A nanobody against a Trichoplax calponin-homology domain

The starting design was a 118-residue nanobody that sat against its target, a calponin-homology (CH) domain-containing protein from Trichoplax, using framework side chains as well as its CDR loops. All structures and binding effects described here were computed, and none is an experimental finding. Numbering is sequential along each chain.

Target sequence: MADIAPGYWLSPPKTYSSRDKRDLGKEMKVLHWISAIIGRSLGDDNAPAKLRDGIALCELINQLQPGSVSSITRSRSSFGKIQNISKFLKAAELYGVNKEDLFLPSTLYDGHHMVEVINAIESLALRVSHML

Starting nanobody sequence: QVQLVESGGGLVQAGGSLRLSCAASRSISNIDFFGWYRQAPGKQRELVADIDRDGSTDYADSVKGRFTIARDNAKNTAYLQMNSLKPEDTAVYYCNAIKYRSSYLTLWGQGTQVTVSS

Folding the sequences together gives this model.
Amino acid sequence: MADIAPGYWLSPPKTYSSRDKRDLGKEMKVLHWISAIIGRSLGDDNAPAKLRDGIALCELINQLQPGSVSSITRSRSSFGKIQNISKFLKAAELYGVNKEDLFLPSTLYDGHHMVEVINAIESLALRVSHML
Amino acid sequence: QVQLVESGGGLVQAGGSLRLSCAASRSISNIDFFGWYRQAPGKQRELVADIDRDGSTDYADSVKGRFTIARDNAKNTAYLQMNSLKPEDTAVYYCNAIKYRSSYLTLWGQGTQVTVSS
């Protein structure tokens, strides 16, 4: 039997830069990048709503490295959506994104500090462009 | 290290009932969600039920009306009452707890076997 169940934890960033406003141009570019990788369109805008359930993010990391997220929850429950976001974050860290460049699941799910969400996805994209 | 411990699994005939319990090995405050997952041999782990700290619940369609999740916040314990059990409910059942507000923490149990014989 498994002796230790896997757990995952994240801390808030040590310093939050205050004030950051959403950069809708960057959000559009990130949505387009994700859309290209997962093979379906997320559109041009409203990244918080488009990404909130964590499904597109889990699909993204699974395209980059198959098997990264073994099951994606498609339930309407907030629990399932937060778990999807958590699974993405764990997989992104394993892919090579530094833990300090990640965000809390609440950041995306509650729609706070989308700059941090976009920065994490750009960090992932940078890792992909350096994999040869 | 905090762990979740499941209990209450076992062998039961179809139509029977079991009550699963899930408790933290140490006191832990402010658990935002408890959830129960199950995994049958050769299948992916699936979310069965979840409950937030206000008592709001959600269920997989396959268990609605038969299973009830509950929590006791004073004891940091979650329960899954499973009624009208079917052979298809046979699986290892895993408890999960999440804190997600000021920091993120997820905890898993080791699992408890539920076997429903026809």

The binder's Phe33, Tyr37, Leu47, Asp50, Asn96 and Ile98 surrounded the target's helical Phe79. Further along CDR3, Tyr100 lay against target Ile82 and Ser106, while binder Tyr104 and Thr106 made backbone hydrogen bonds to the target strand at Leu10 and Tyr8. Each variant was built on the best design so far, the incumbent.

The first variant, Ile98Leu with Tyr104Phe, was predicted to bind more tightly than the start. Leu98 stayed on target Phe79 and exchanged Gln83 for Ile82. Phe104 gave up the tyrosine's hydrogen bonds to target Gln83 and Ser86 but kept its backbone bond, and binder Tyr100 gained a hydrogen bond to target Asp110. The hydroxyl at 104 seemed dispensable, though neither replacement could take sole credit. Both were carried forward.

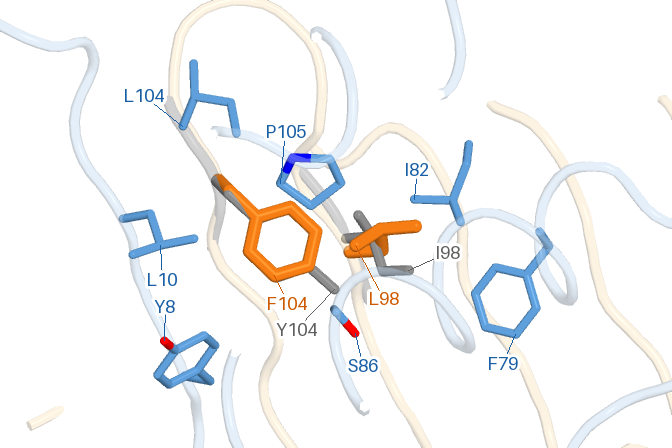
Tyr104Phe and Ile98Leu near target Tyr8, Leu10, Phe79 and Ile82, with old side chains gray, new ones orange and target residues blue. Dashes in these pictures mark polar contacts in a single prediction; the text follows the consensus of the predictions, so the two can differ.

With Asp50Thr, the binder likely ranked far below the incumbent, and no reliable complex emerged. Asp50 had hydrogen-bonded to target Ser77 and touched Phe79, a role that shorter, uncharged threonine presumably could not fill.

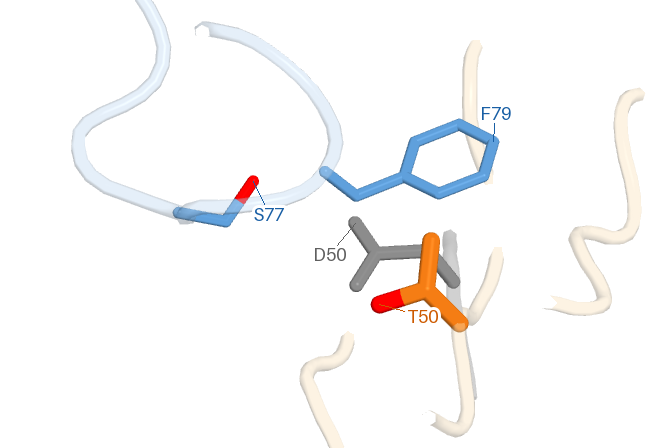
Asp50Thr beside target Ser77 and Phe79.

The Phe33Val, Phe104Met variant was predicted to bind much worse and could not be placed with confidence. It removed one aromatic ring from target Phe79 and another from Tyr8 and Pro105, and either loss might have been responsible.

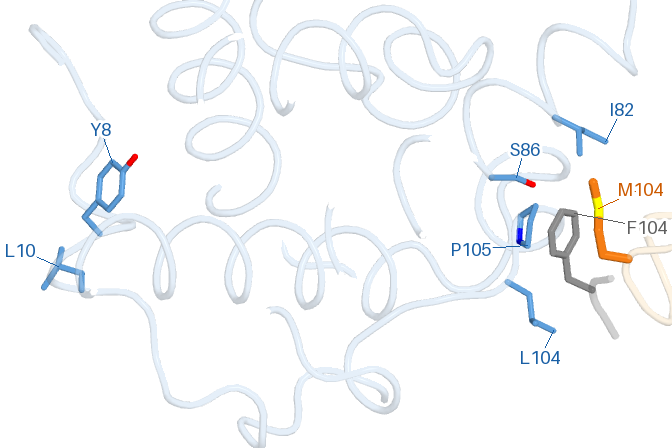
Phe104Met among target Tyr8, Leu10, Ser86 and Pro105.

When Asn96Asp was introduced, predicted binding improved. Aspartate kept the hydrogen bond to target Gln83 but no longer packed against Phe79, while binder Trp108 picked up target Gly7. A carboxylate may have been the better acceptor for the glutamine's amide. This became the incumbent.

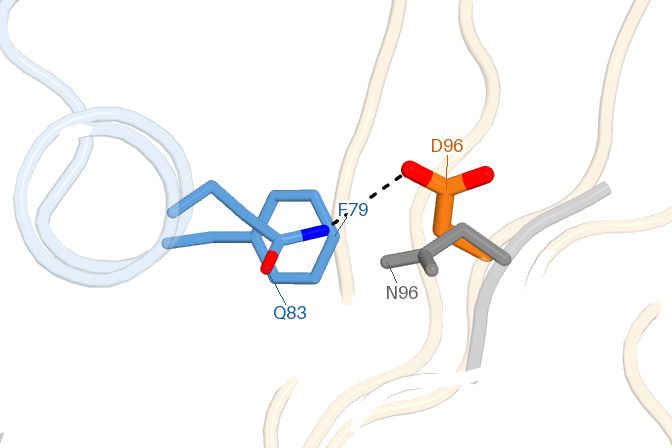
Asn96Asp near target Phe79 and Gln83.

With Asp58Gln and Asp96Thr in place, the modelled binder fell far short of the incumbent and had no dependable pose. Asp58 had rested on target Ser77, and Asp96 had bonded to Gln83. Two carboxylates went at once, so their contributions could not be separated.

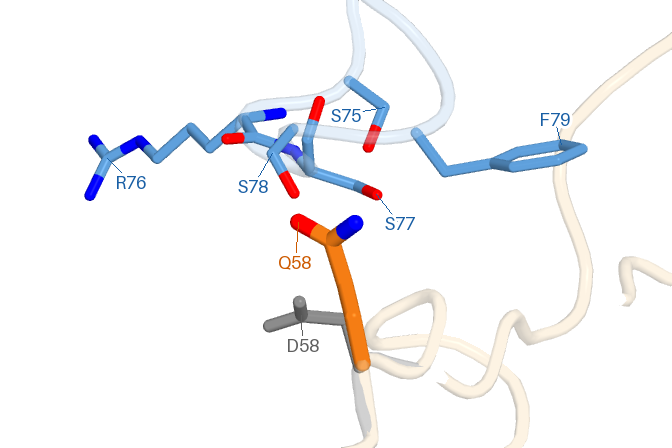
Asp58Gln, laid onto the earlier design's pose, by target Arg76, Ser77 and Phe79.

Thr106Asp with Leu107Arg produced much looser predicted binding, leaving the placement uncertain. Binder Thr106 had bonded to target Gln83 and to the backbone of Tyr8, whereas Leu107 only grazed target Pro6 and Gly7. Aspartate, which tends to disfavor strands, may have disturbed the pairing, though the arginine could also have been responsible.

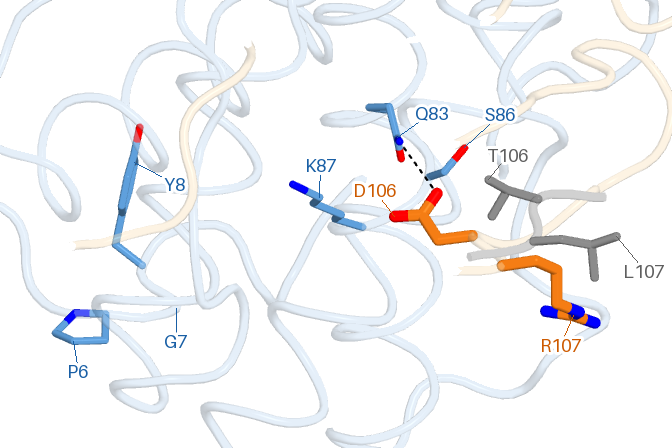
Thr106Asp and Leu107Arg near target Pro6, Gly7, Tyr8 and Gln83.

With Phe33Gln and Tyr100Lys, the binder likely ranked far beneath the incumbent, again without a trustworthy pose. Phe33 had covered target Phe79, and Tyr100 had spanned target Ile82, Ser106 and Tyr109. Lysine might in principle pair with target Asp110, but two flexible polar chains were probably poor substitutes for flat rings.

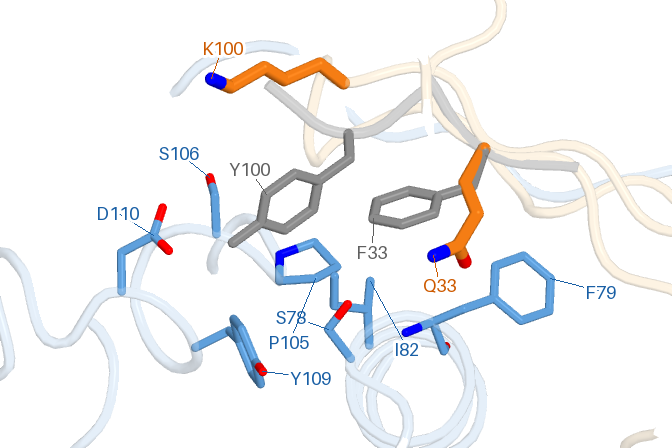
Tyr100Lys and Phe33Gln, laid onto the earlier design's pose, near target Phe79, Ile82, Tyr109 and Asp110.

The Asp50Gly, Leu107Ala variant was expected to bind much worse, and its position was unresolved. Glycine left no side chain for target Ser77 or Phe79. Since binder Leu107 had been peripheral and Asp50Thr alone had been so costly, position 50 was the likelier cause.

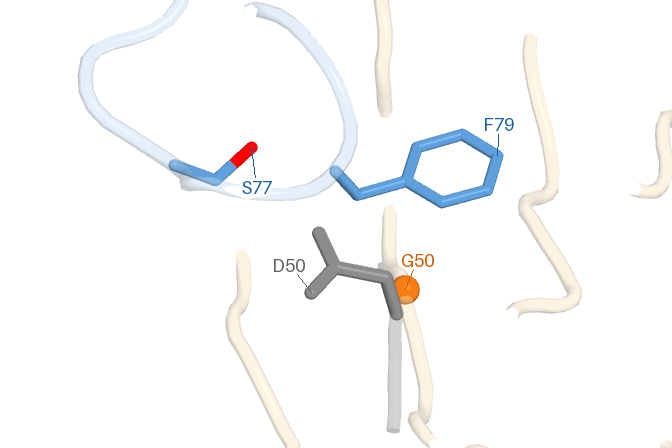
Asp50Gly beside target Ser77 and Phe79.

When Leu98Phe and Leu105Phe were introduced, predicted binding declined. Phe98 touched target Phe79, Ile82 and Gln83, and Phe105 lay on target Trp9 as the leucine had. However, binder Thr106 lost its bond to target Gln83, and Trp108 lost a backbone bond to target Pro6. The added bulk may have nudged CDR3 out of its best fit.

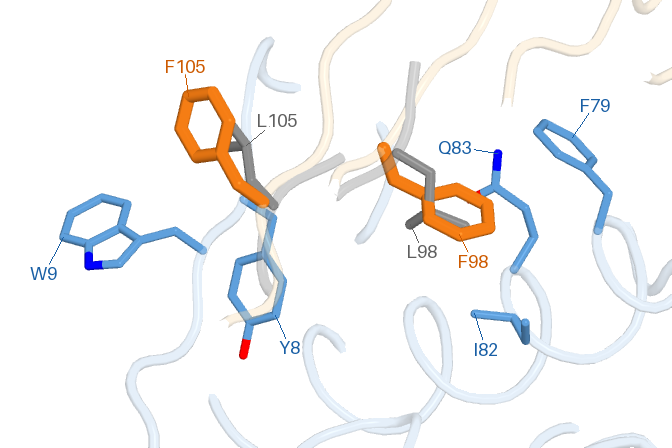
Leu98Phe and Leu105Phe near target Trp9, Phe79, Ile82 and Gln83.

With Phe104Trp in place, the binder appeared in the model to underperform the incumbent. The indole reached target Tyr8 and Leu89 and hydrogen-bonded to Ser86, while binder Trp108 lost its backbone bond to target Pro6. The local contacts looked richer and did not readily explain the decline.

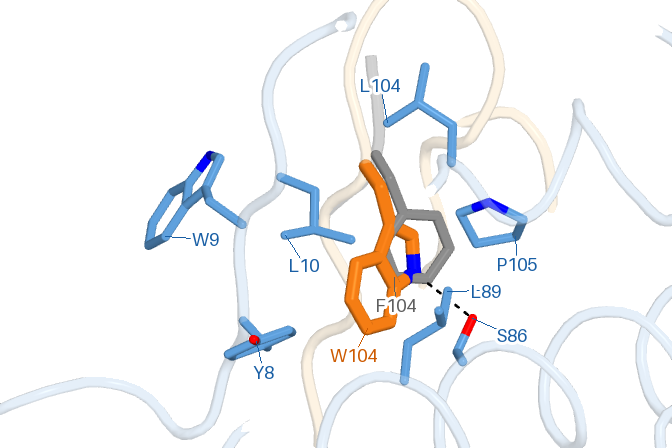
Phe104Trp among target Tyr8, Leu10, Ser86, Leu89 and Pro105.

Asp96Ser produced far looser predicted binding, with no convincing pose. Aspartate had hydrogen-bonded to target Gln83, and in this background a small neutral hydroxyl was apparently not enough to replace it.

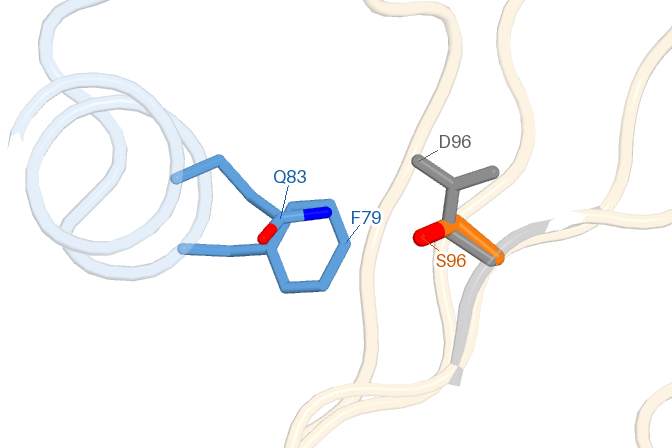
Asp96Ser, laid onto the earlier design's pose, near target Phe79 and Gln83.

With Phe104Ser, the binder likely ranked below the incumbent. The pose shifted, and serine kept only the contact with target Pro105. The backbone bonds to target Leu10 and Tyr8 disappeared, as did binder Leu105's packing on Trp9, although binder Tyr37 found hydrogen bonds to target Thr73 and Gln83. The ring had probably helped hold CDR3 against the strand.

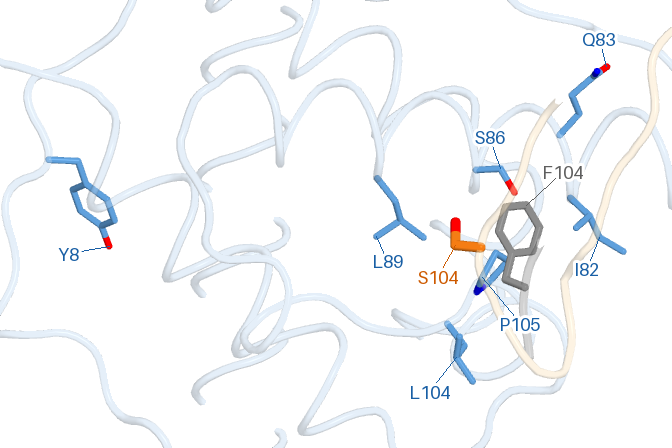
Phe104Ser near target Tyr8, Ser86 and Pro105.

The Asp96Ser, Thr106Glu variant was predicted to bind better than the incumbent. Ser96 hydrogen-bonded to target Gln83, as did binder Tyr37. Glu106 kept threonine's bonds to target Tyr8 and Gln83, and added a hydrogen bond to Ser86 and a salt bridge to Lys90. Because Asp96Ser alone had fared so badly, glutamate accounted for the recovery, plausibly through a reach that threonine and aspartate lack. Whether it would do as well alongside Asp96 was untested. Both replacements were kept.

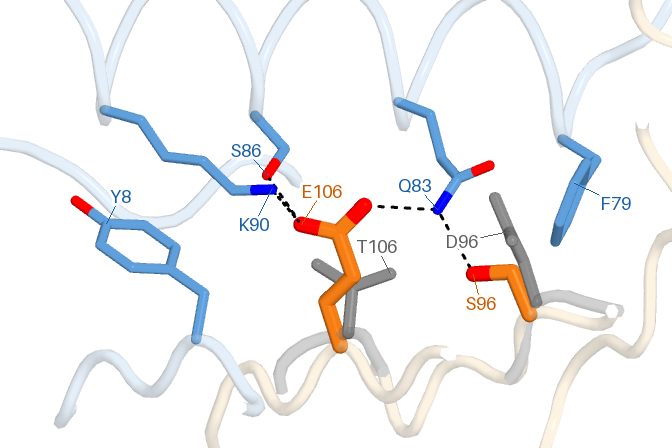
Thr106Glu and Asp96Ser near target Tyr8, Gln83, Ser86 and Lys90.

When Phe33Arg and Ser102Asn were introduced, predicted binding dropped sharply and no pose could be trusted. Phe33 had packed against target Phe79 and Ile82, while Ser102 merely brushed target Pro12 and Leu104. A charge on that hydrophobic patch was the likelier problem, although Phe33 was never replaced alone.

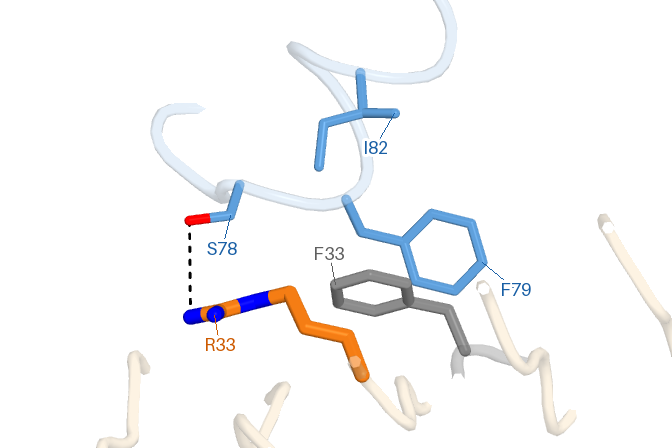
Phe33Arg near target Ser78, Phe79 and Ile82.

With Leu98Gln and Ser103Gly in place, the modelled binder trailed the incumbent by a wide margin. Gln98 still met target Phe79 and Ile82, but brought a polar amide to them, and Gly103 remained as peripheral as the serine. Binder Gln44 lost its bond to target Ser70, and Phe104 its packing on target Leu10. Burying the amide or loosening the loop with glycine could each have contributed.

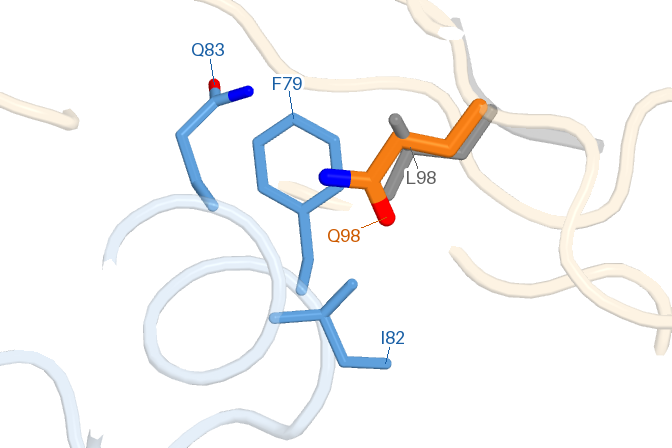
Leu98Gln near target Phe79, Ile82 and Gln83.

The best design overall therefore carried Asn96Ser, Ile98Leu, Tyr104Phe and Thr106Glu, all in CDR3. It had a confidently modelled interface and was predicted to bind far better than the start.

Final nanobody sequence: QVQLVESGGGLVQAGGSLRLSCAASRSISNIDFFGWYRQAPGKQRELVADIDRDGSTDYADSVKGRFTIARDNAKNTAYLQMNSLKPEDTAVYYCSALKYRSSFLELWGQGTQVTVSS

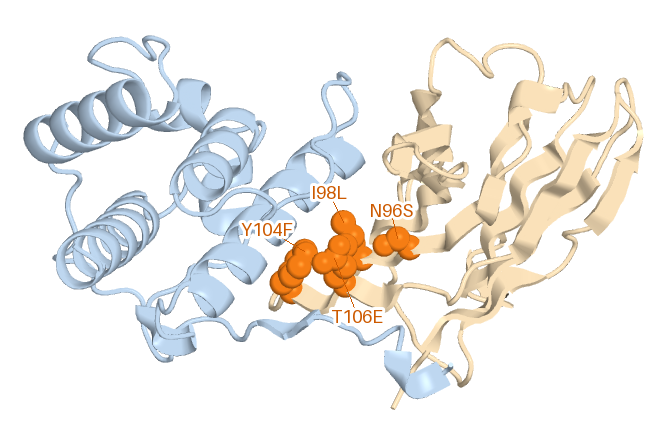
The final complex, with the target pale blue, the binder pale orange and side chains that differ from the start as orange spheres.

The predictions favored a largely hydrophobic collar around target Phe79 and Ile82, formed by binder Phe33, Tyr37, Leu47, Leu98 and Tyr100, with Asp50 bonding to target Ser77 at its edge. Along the target's Tyr8 to Leu10 strand, they favored intact backbone pairing and phenylalanine at binder position 104, where tryptophan and serine both did worse. Target Gln83 was best served by hydrogen-bond partners, including a carboxylate from either Asp96 or Glu106, the latter also reaching target Ser86 and Lys90. They argued against replacing Asp50 with threonine or glycine, and against serine at 96 without Glu106. Less certainly, since the evidence came from paired replacements, they disfavored losing the rings at binder positions 33 and 100 or putting a bulkier or polar side chain at 98.